# Replacements in a nanobody against a YraN family protein

Target, a YraN family protein from Candidatus Paracaedibacteraceae bacterium 'Lake Konstanz': MQGESVALAFLNLHGYHILAKRYRTPYGEIDIIARYETMIVCVEVKTRSTLNASLHAIQVRQQERIMNAYLHFIQSFPDYANDAVRFDVIVCAPNSKPLHIKNAFEANHD

Starting nanobody, numbered sequentially along the chain: QVQLVESGGGLVRPGGSLRLSCAASGSISRMNSLGWYRQAPGKQRELVARILGRGGIDYADSVKGRFTISRDNAKNAVYLQMNSLKPEDTAVYYCNAIRLGRTLLSYWGQGTQVTVSS

Predicted structure:
Amino acid sequence: MQGESVALAFLNLHGYHILAKRYRTPYGEIDIIARYETMIVCVEVKTRSTLNASLHAIQVRQQERIMNAYLHFIQSFPDYANDAVRFDVIVCAPNSKPLHIKNAFEANHD
Amino acid sequence: QVQLVESGGGLVRPGGSLRLSCAASGSISRMNSLGWYRQAPGKQRELVARILGRGGIDYADSVKGRFTISRDNAKNAVYLQMNSLKPEDTAVYYCNAIRLGRTLLSYWGQGTQVTVSS
Repeated sequence: MQGESVALAFLNLHGYHILAKRYRTPYGEIDIIARYETMIVCVEVKTRSTLNASLHAIQVRQQERIMNAYLHFIQSFPDYANDAVRFDVIVCAPNSKPLHIKNAFEANHD
Repeated sequence: QVQLVESGGGLVRPGGSLRLSCAASGSISRMNSLGWYRQAPGKQRELVARILGRGGIDYADSVKGRFTISRDNAKNAVYLQMNSLKPEDTAVYYCNAIRLGRTLLSYWGQGTQVTVSS
């Protein structure tokens, strides 16, 4: 069973409304886009043999691709453009509850 | 705070060309999106062209092959070269920059009028 299905079920159980799955653009991709209250949450799903949060950092190149896809998403669905955005990771491993890492990275720092 | 000022608009006949410039008061090198939008009377503002972070360039289908967006980070400027202009390109053109942080920061210029008329 793929980790994405586990992550989707986990998000639904915890009050997230799924907006898109496997959102792909020429310039980037997001595994799951969800809404939590009034916040858009972009989720990268990682499947691992064990749960270790320190092993699941998102490389800068992938972060940029996730941000590009998010910008494409709000262009296509402008009703969400005023919502705050958060970038999360969900780590799935066999026989374990998913590990949800909120704010896995921030878009940019000044 | 980044301020954006557009210039280069004007009146041109169909088939003509214009080059729009957008001067930024601060660095544009770390913006997640730099682009041009336009709004014709009675219509919603629409994307014309944008440069994504380290990514590609989006063009509206109606301008592909005729318009070219570019940037000059050293001059903090964004440009739109508009060739083969048509009456339907008539609009106010706005420069836009977006920086994603904990919140989305969107900067807009005041606009420059482009009129294509025979």

All structures and binding outcomes here come from computational prediction rather than measurement.

## 1. G56P

G56P, in CDR2, gives a better predicted binder than the starting design. Gly56 only grazes target Tyr27, whereas the proline ring rests against it. Elsewhere, binder Arg30 gains a salt bridge to target Asp110 and binder Leu52 reaches target Leu71, while binder Arg54 loses a backbone hydrogen bond to target Glu64. Proline may help by offering the tyrosine a nonpolar surface and stiffening the loop. This mutant becomes the running best.

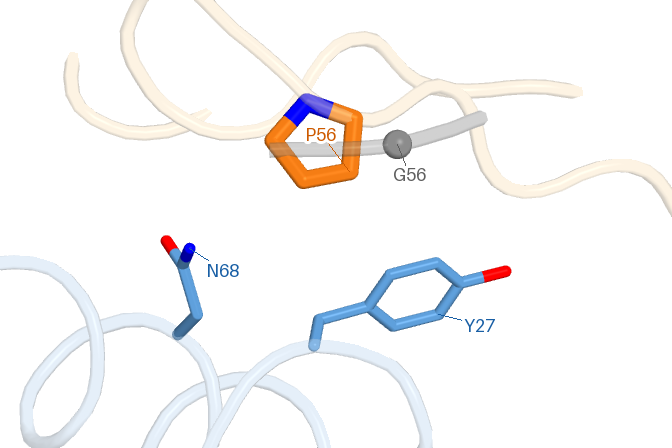
G56P near target Tyr27 and Asn68, with the old residue in gray, the new one in orange and the target's residues in blue. Throughout, dashed lines are the polar contacts of just the one model drawn; the text goes by what most predictions agree on, which may be fewer bonds.

## 2. R50T

The CDR2 mutant R50T scores far below the running best and is dropped. Arg50 makes only marginal contact with Leu71, His72 and Gln75 on a target helix, yet with threonine the nanobody cannot be placed reliably. Such light contacts do not explain so large a loss.

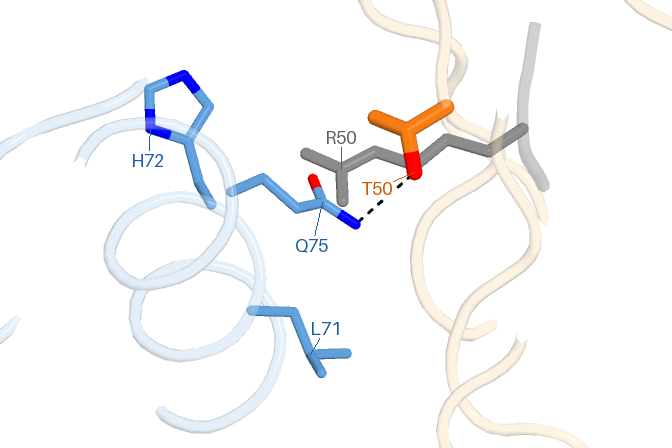
R50T with target Leu71, His72 and Gln75.

## 3. R50F and R102V

Together, R50F in CDR2 and R102V in CDR3 are expected to reduce affinity sharply. The pair removes two positive charges, one beside the target helix and the other, Arg102, in a salt bridge with target Glu106. No dependable complex emerges, and the damage cannot be assigned to either replacement alone. Neither is kept.

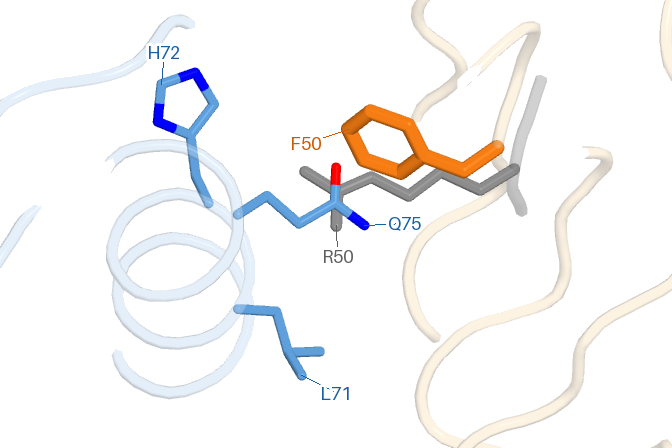
R50F with target Leu71, His72 and Gln75.

## 4. R30A and G101R

With R30A in CDR1 and G101R in CDR3, the mutant scores about level with the running best, which stays in place. Ala30 gives up the salt bridge to target Asp110 and only brushes target Asn108. Arg101, much like the glycine, skims target Ala107 and Asn108, along with Val85. Binder Arg102 also loses its bridge to target Glu106. Both bridges appear dispensable, unless the new arginine offsets their loss.

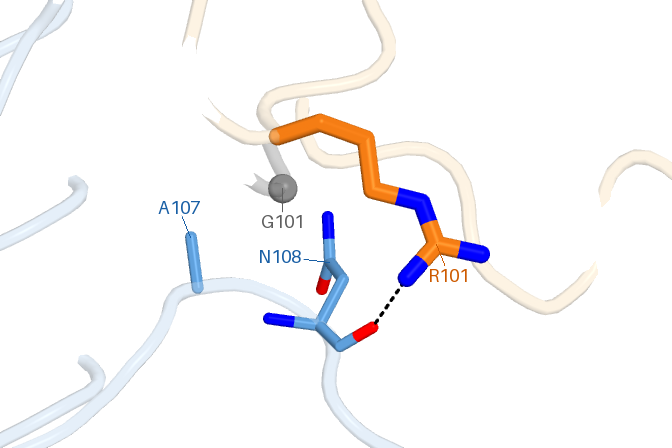
G101R with target Ala107 and Asn108.

## 5. D58S

D58S, in CDR2, makes a much poorer predicted binder and is set aside. Asp58 lies against target Tyr27 and hydrogen bonds to it; with serine, the binding geometry becomes uncertain. Losing that contact may contribute, but without a reliable structure the cause remains open.

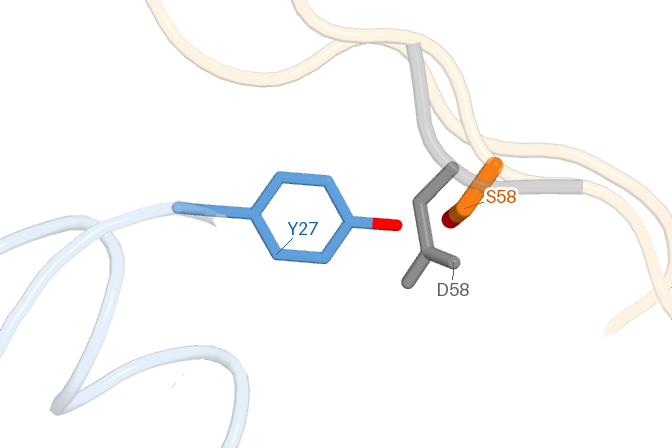
D58S with target Tyr27.

## 6. R50K

The CDR2 replacement R50K is expected to reduce affinity and is not kept. Lysine forms a hydrogen bond to target Gln75, which arginine only grazes. However, binder framework residue Tyr37 loses its own bond to that glutamine, binder Leu52 leaves target Leu71, and binder Asp58 loses its bond to target Tyr27. Positive charge alone seems insufficient, and arginine's shape may help hold the neighboring contacts in place.

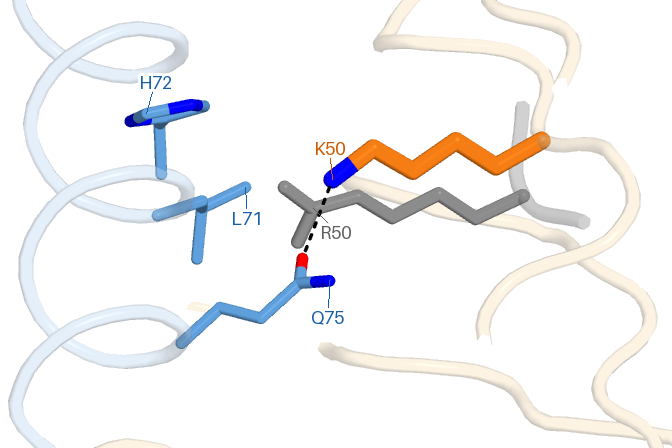
R50K with target Leu71, His72 and Gln75.

## 7. L100D

L100D, in CDR3, scores far below the running best. Leu100 nestles among target Met67, Tyr70, Leu71 and Ala107, with a backbone hydrogen bond to target Asn108. The aspartate mutant has no trustworthy placement, probably because burying a charge in this largely nonpolar pocket is costly. Leucine stays.

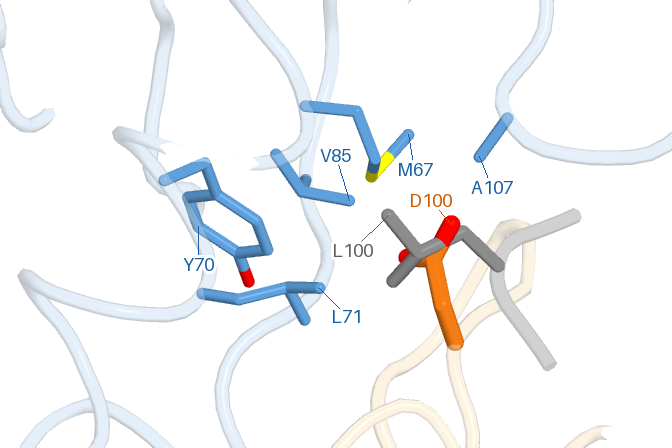
L100D with target Met67, Tyr70, Leu71, Val85 and Ala107.

## 8. R99N

The CDR3 mutant R99N is a far poorer predicted binder and is discarded. Arg99 lies along target Asn108 and forms a salt bridge with target Asp110. With asparagine, the model finds no convincing arrangement of the complex. The shorter, neutral side chain plausibly sacrifices both the contact surface and the charge pairing.

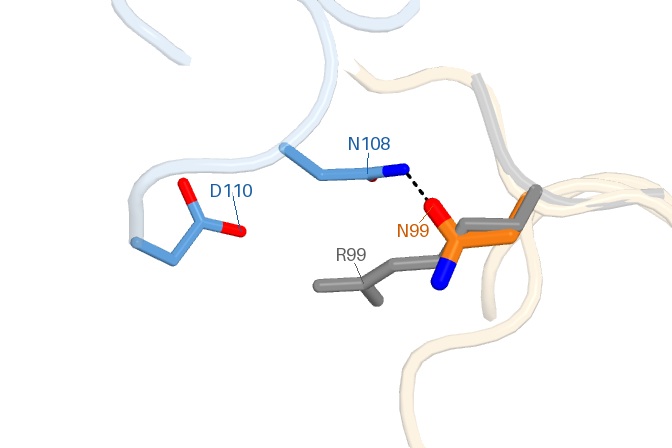
R99N with target Asn108 and Asp110.

## 9. L52F

L52F, in CDR2, is expected to enhance affinity, and it joins G56P in the running best. Phenylalanine meets the same target residues as leucine: Tyr27, Asn68 and Leu71. Its broader ring may fill the space between the target's loop and helix more fully. The gain comes despite loss of the salt bridge from binder Arg102 to target Glu106.

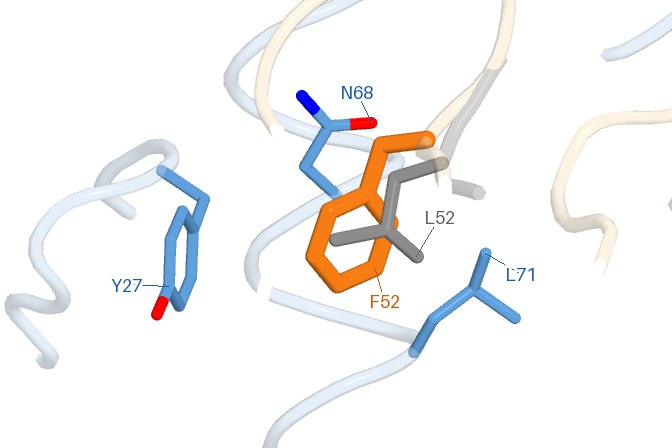
L52F with target Tyr27, Asn68 and Leu71.

## 10. N32T and D58V

Combining N32T in CDR1 with D58V in CDR2 gives a mutant that scores far below the running best. Asn32 hydrogen bonds to target Asn108, and Asp58 to target Tyr27. Threonine has less reach than asparagine, and valine's side chain cannot hydrogen bond. Either change could account for the nanobody's now uncertain placement, and both are dropped.

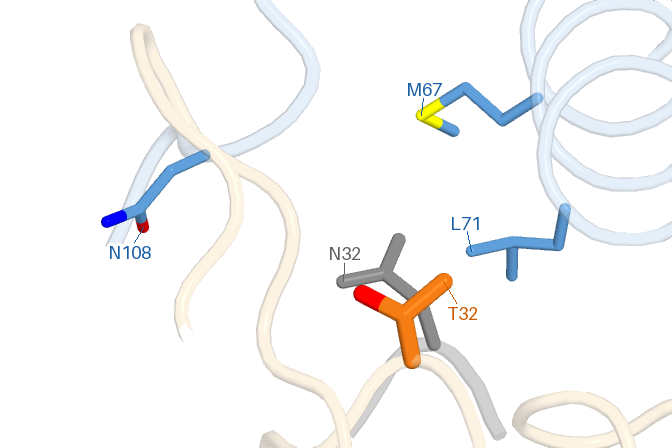
N32T with target Met67, Leu71 and Asn108.

## 11. G101D

G101D, in CDR3, is expected to leave affinity about unchanged. Glycine lightly contacts target Val85 and Ala107, and aspartate brushes only the latter. As in the mutant carrying arginine here, a charged side chain is tolerated, probably because it engages so little of the target. The running best retains glycine.

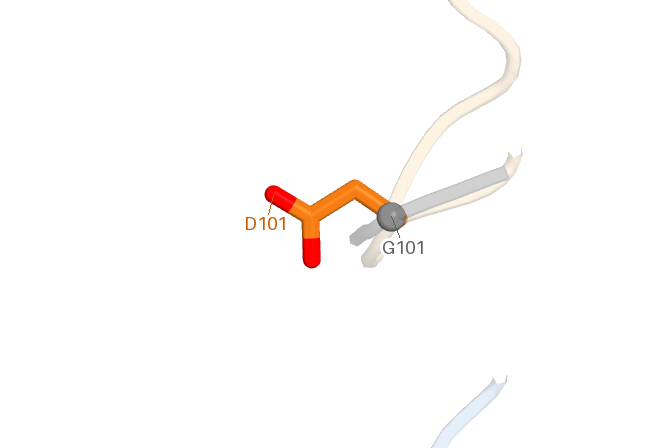
G101D, with no target residue close enough to be drawn.

## 12. R50Y

R50Y, in CDR2, yields a much poorer predicted binder and is not adopted. Exchanging arginine's light contact with target Leu71, His72 and Gln75 for an aromatic ring leaves the complex poorly defined. Of the replacements tried here, only lysine preserves a credible complex, suggesting that a long, positive side chain matters in a way the direct contacts do not reveal.

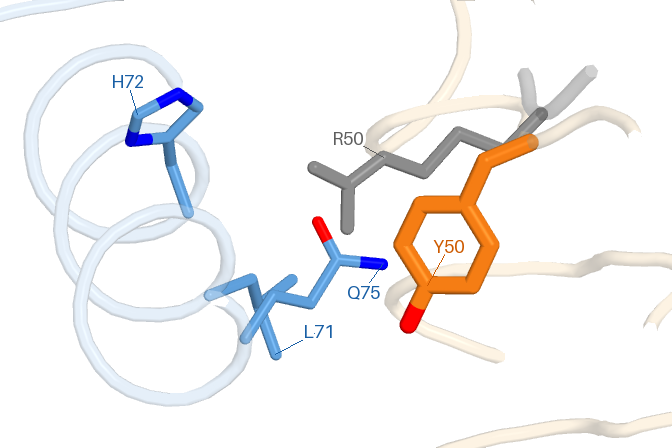
R50Y with target Leu71, His72 and Gln75.

## 13. F52G

The CDR2 replacement F52G is expected to reduce affinity greatly. Glycine removes the whole ring that sits against target Tyr27, Asn68 and Leu71, and no reliable binding mode remains. The predicted order of phenylalanine, then leucine, then glycine suggests a need for nonpolar bulk. Phe52 is retained.

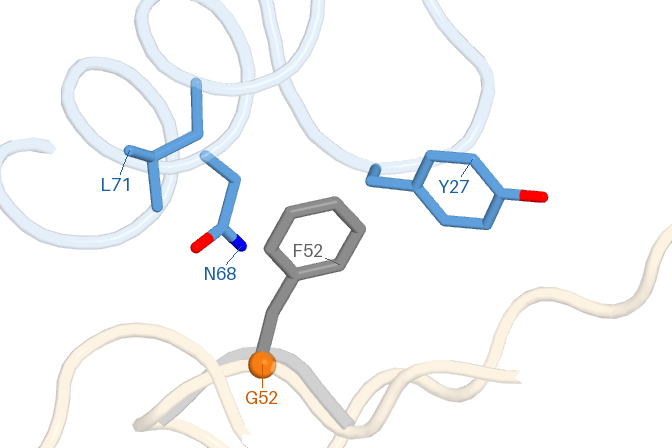
F52G laid onto the earlier design's pose, with target Tyr27, Asn68 and Leu71.

## 14. D58Y, R99H and L100M

The mutant with D58Y in CDR2 and R99H and L100M in CDR3 scores below the running best. Tyr58 still leans on target Tyr27 but lacks the hydrogen bond. His99 stays against target Asn108 without the salt bridge to Asp110. Met100 adds target Phe87 to its pocket contacts but loses the backbone bond to target Asn108.

Around target Gln75, binder Leu47 gains a contact and binder Arg50 takes over hydrogen bonding from Tyr37, while binder Leu104 leaves target Ile74. The lost polar interactions may outweigh the added contacts, though no single replacement can be blamed. None is carried forward.

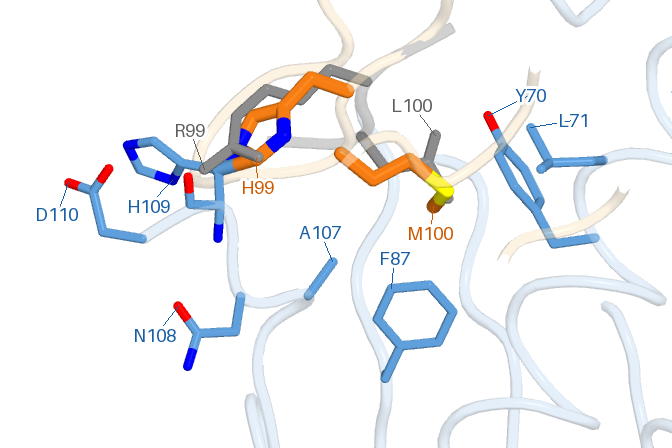
L100M and R99H with target Tyr70, Leu71, Phe87, Ala107, Asn108, His109 and Asp110.

## 15. R54S, I98L and L105I

R54S in CDR2, with I98L and L105I in CDR3, produces a better predicted binder, and all three enter the running best. Arg54 has no consistent partner by this stage, whereas Ser54 sits against target Glu64 and hydrogen bonds to target Asn68. Binder position 98 still only grazes target Leu71, and position 105 makes no lasting contact either way. Binder Leu100 trades target Leu71 for Val85 and Phe87. The small serine's fit against the helix is a plausible cause, but the CDR3 replacements could also help by reseating Leu100.

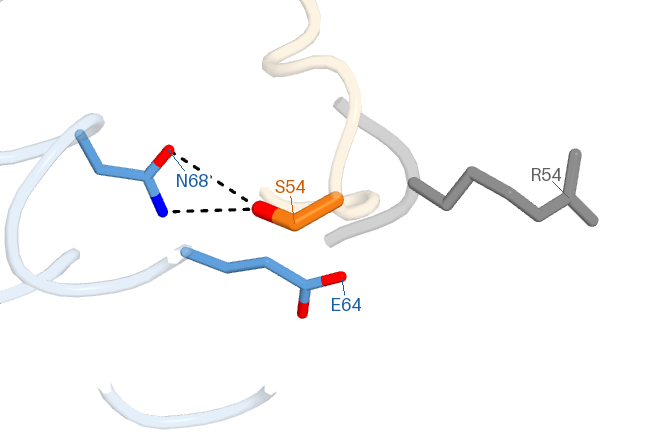
R54S with target Glu64 and Asn68.

## 16. S54E, L100V and L104Y

With S54E in CDR2 and L100V and L104Y in CDR3, the mutant scores far below the running best and is discarded. Glu54 loses serine's contacts with target Glu64 and Asn68, perhaps through repulsion between the glutamates. The shorter Val100 keeps its backbone bond but no longer reaches target Val85 or Phe87. Tyr104 retains target Ile74 and adds Ala81. Binder Asn32 gains contact with target Leu71, and binder Arg50 and Leu98 with target Gln75. These additions apparently cannot offset the losses, whose separate costs are unknown.

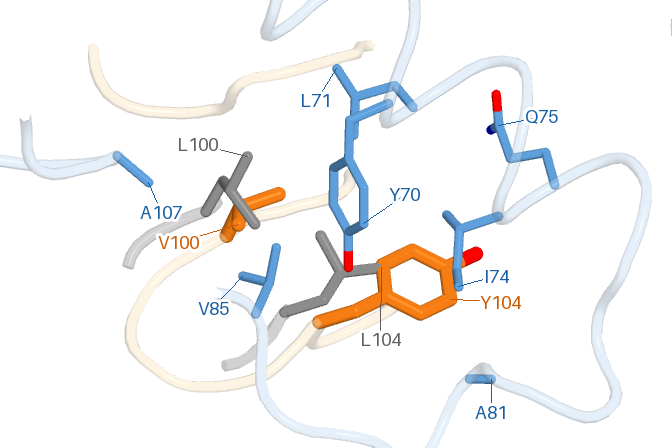
L100V and L104Y with target Tyr70, Leu71, Ile74, Gln75, Ala81, Val85 and Ala107.

## 17. D58G and T103M

D58G in CDR2 and T103M in CDR3 are together expected to enhance affinity, and this mutant becomes the running best. Thr103 contacts target Ala84, while the longer methionine extends across both Asp83 and Ala84 of that loop. Gly58 gives up the hydrogen bond to target Tyr27 and most of the contact, and binder Leu100 loses target Val85.

Methionine's added surface or glycine's backbone freedom could be responsible. The Asp58 hydrogen bond is evidently not essential in this setting, so its loss alone may not explain the D58S result.

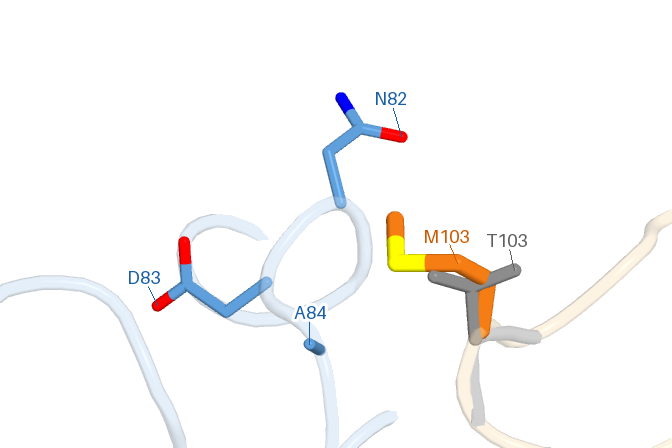
T103M with target Asn82, Asp83 and Ala84.

## The overall best design

Mutant 17 is the overall best and a far better predicted binder than the start, with a confidently modelled interface. It carries L52F, R54S, G56P, D58G, I98L, T103M and L105I.

Final sequence: QVQLVESGGGLVRPGGSLRLSCAASGSISRMNSLGWYRQAPGKQRELVARIFGSGPIGYADSVKGRFTISRDNAKNAVYLQMNSLKPEDTAVYYCNALRLGRMLISYWGQGTQVTVSS

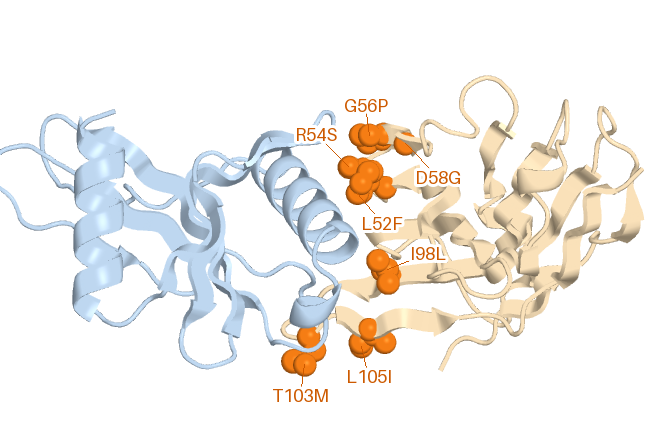
The whole final complex, with the target in pale blue, the binder in pale orange and the side chains that differ from the start as orange spheres.

## What this target wants from a binder

In CDR3, the predictions favor leucine at position 100, seated among target Met67, Tyr70, Phe87 and Ala107. Polar contacts flank it: binder Asn32 and the Leu100 backbone bond to target Asn108, binder Arg99 pairs with target Asp110, and binder Arg102 bonds backbone to backbone with target Val85. In CDR2, they favor a large nonpolar side chain at 52, best of those tried phenylalanine, against target Tyr27, Asn68 and Leu71, and proline at 56. Framework Leu47 adds contact with target Gln75. A small polar serine at 54 and a long methionine at 103 also appear suitable, although each is tested only in combination.

The predictions argue against replacing Arg50 despite its sparse contacts, stripping the side chain from 52, shortening Arg99 or putting a negative charge at 100. Position 101 tolerates either charge. Position 58 calls for caution, since serine alone scores far lower while glycine paired with Met103 is favored.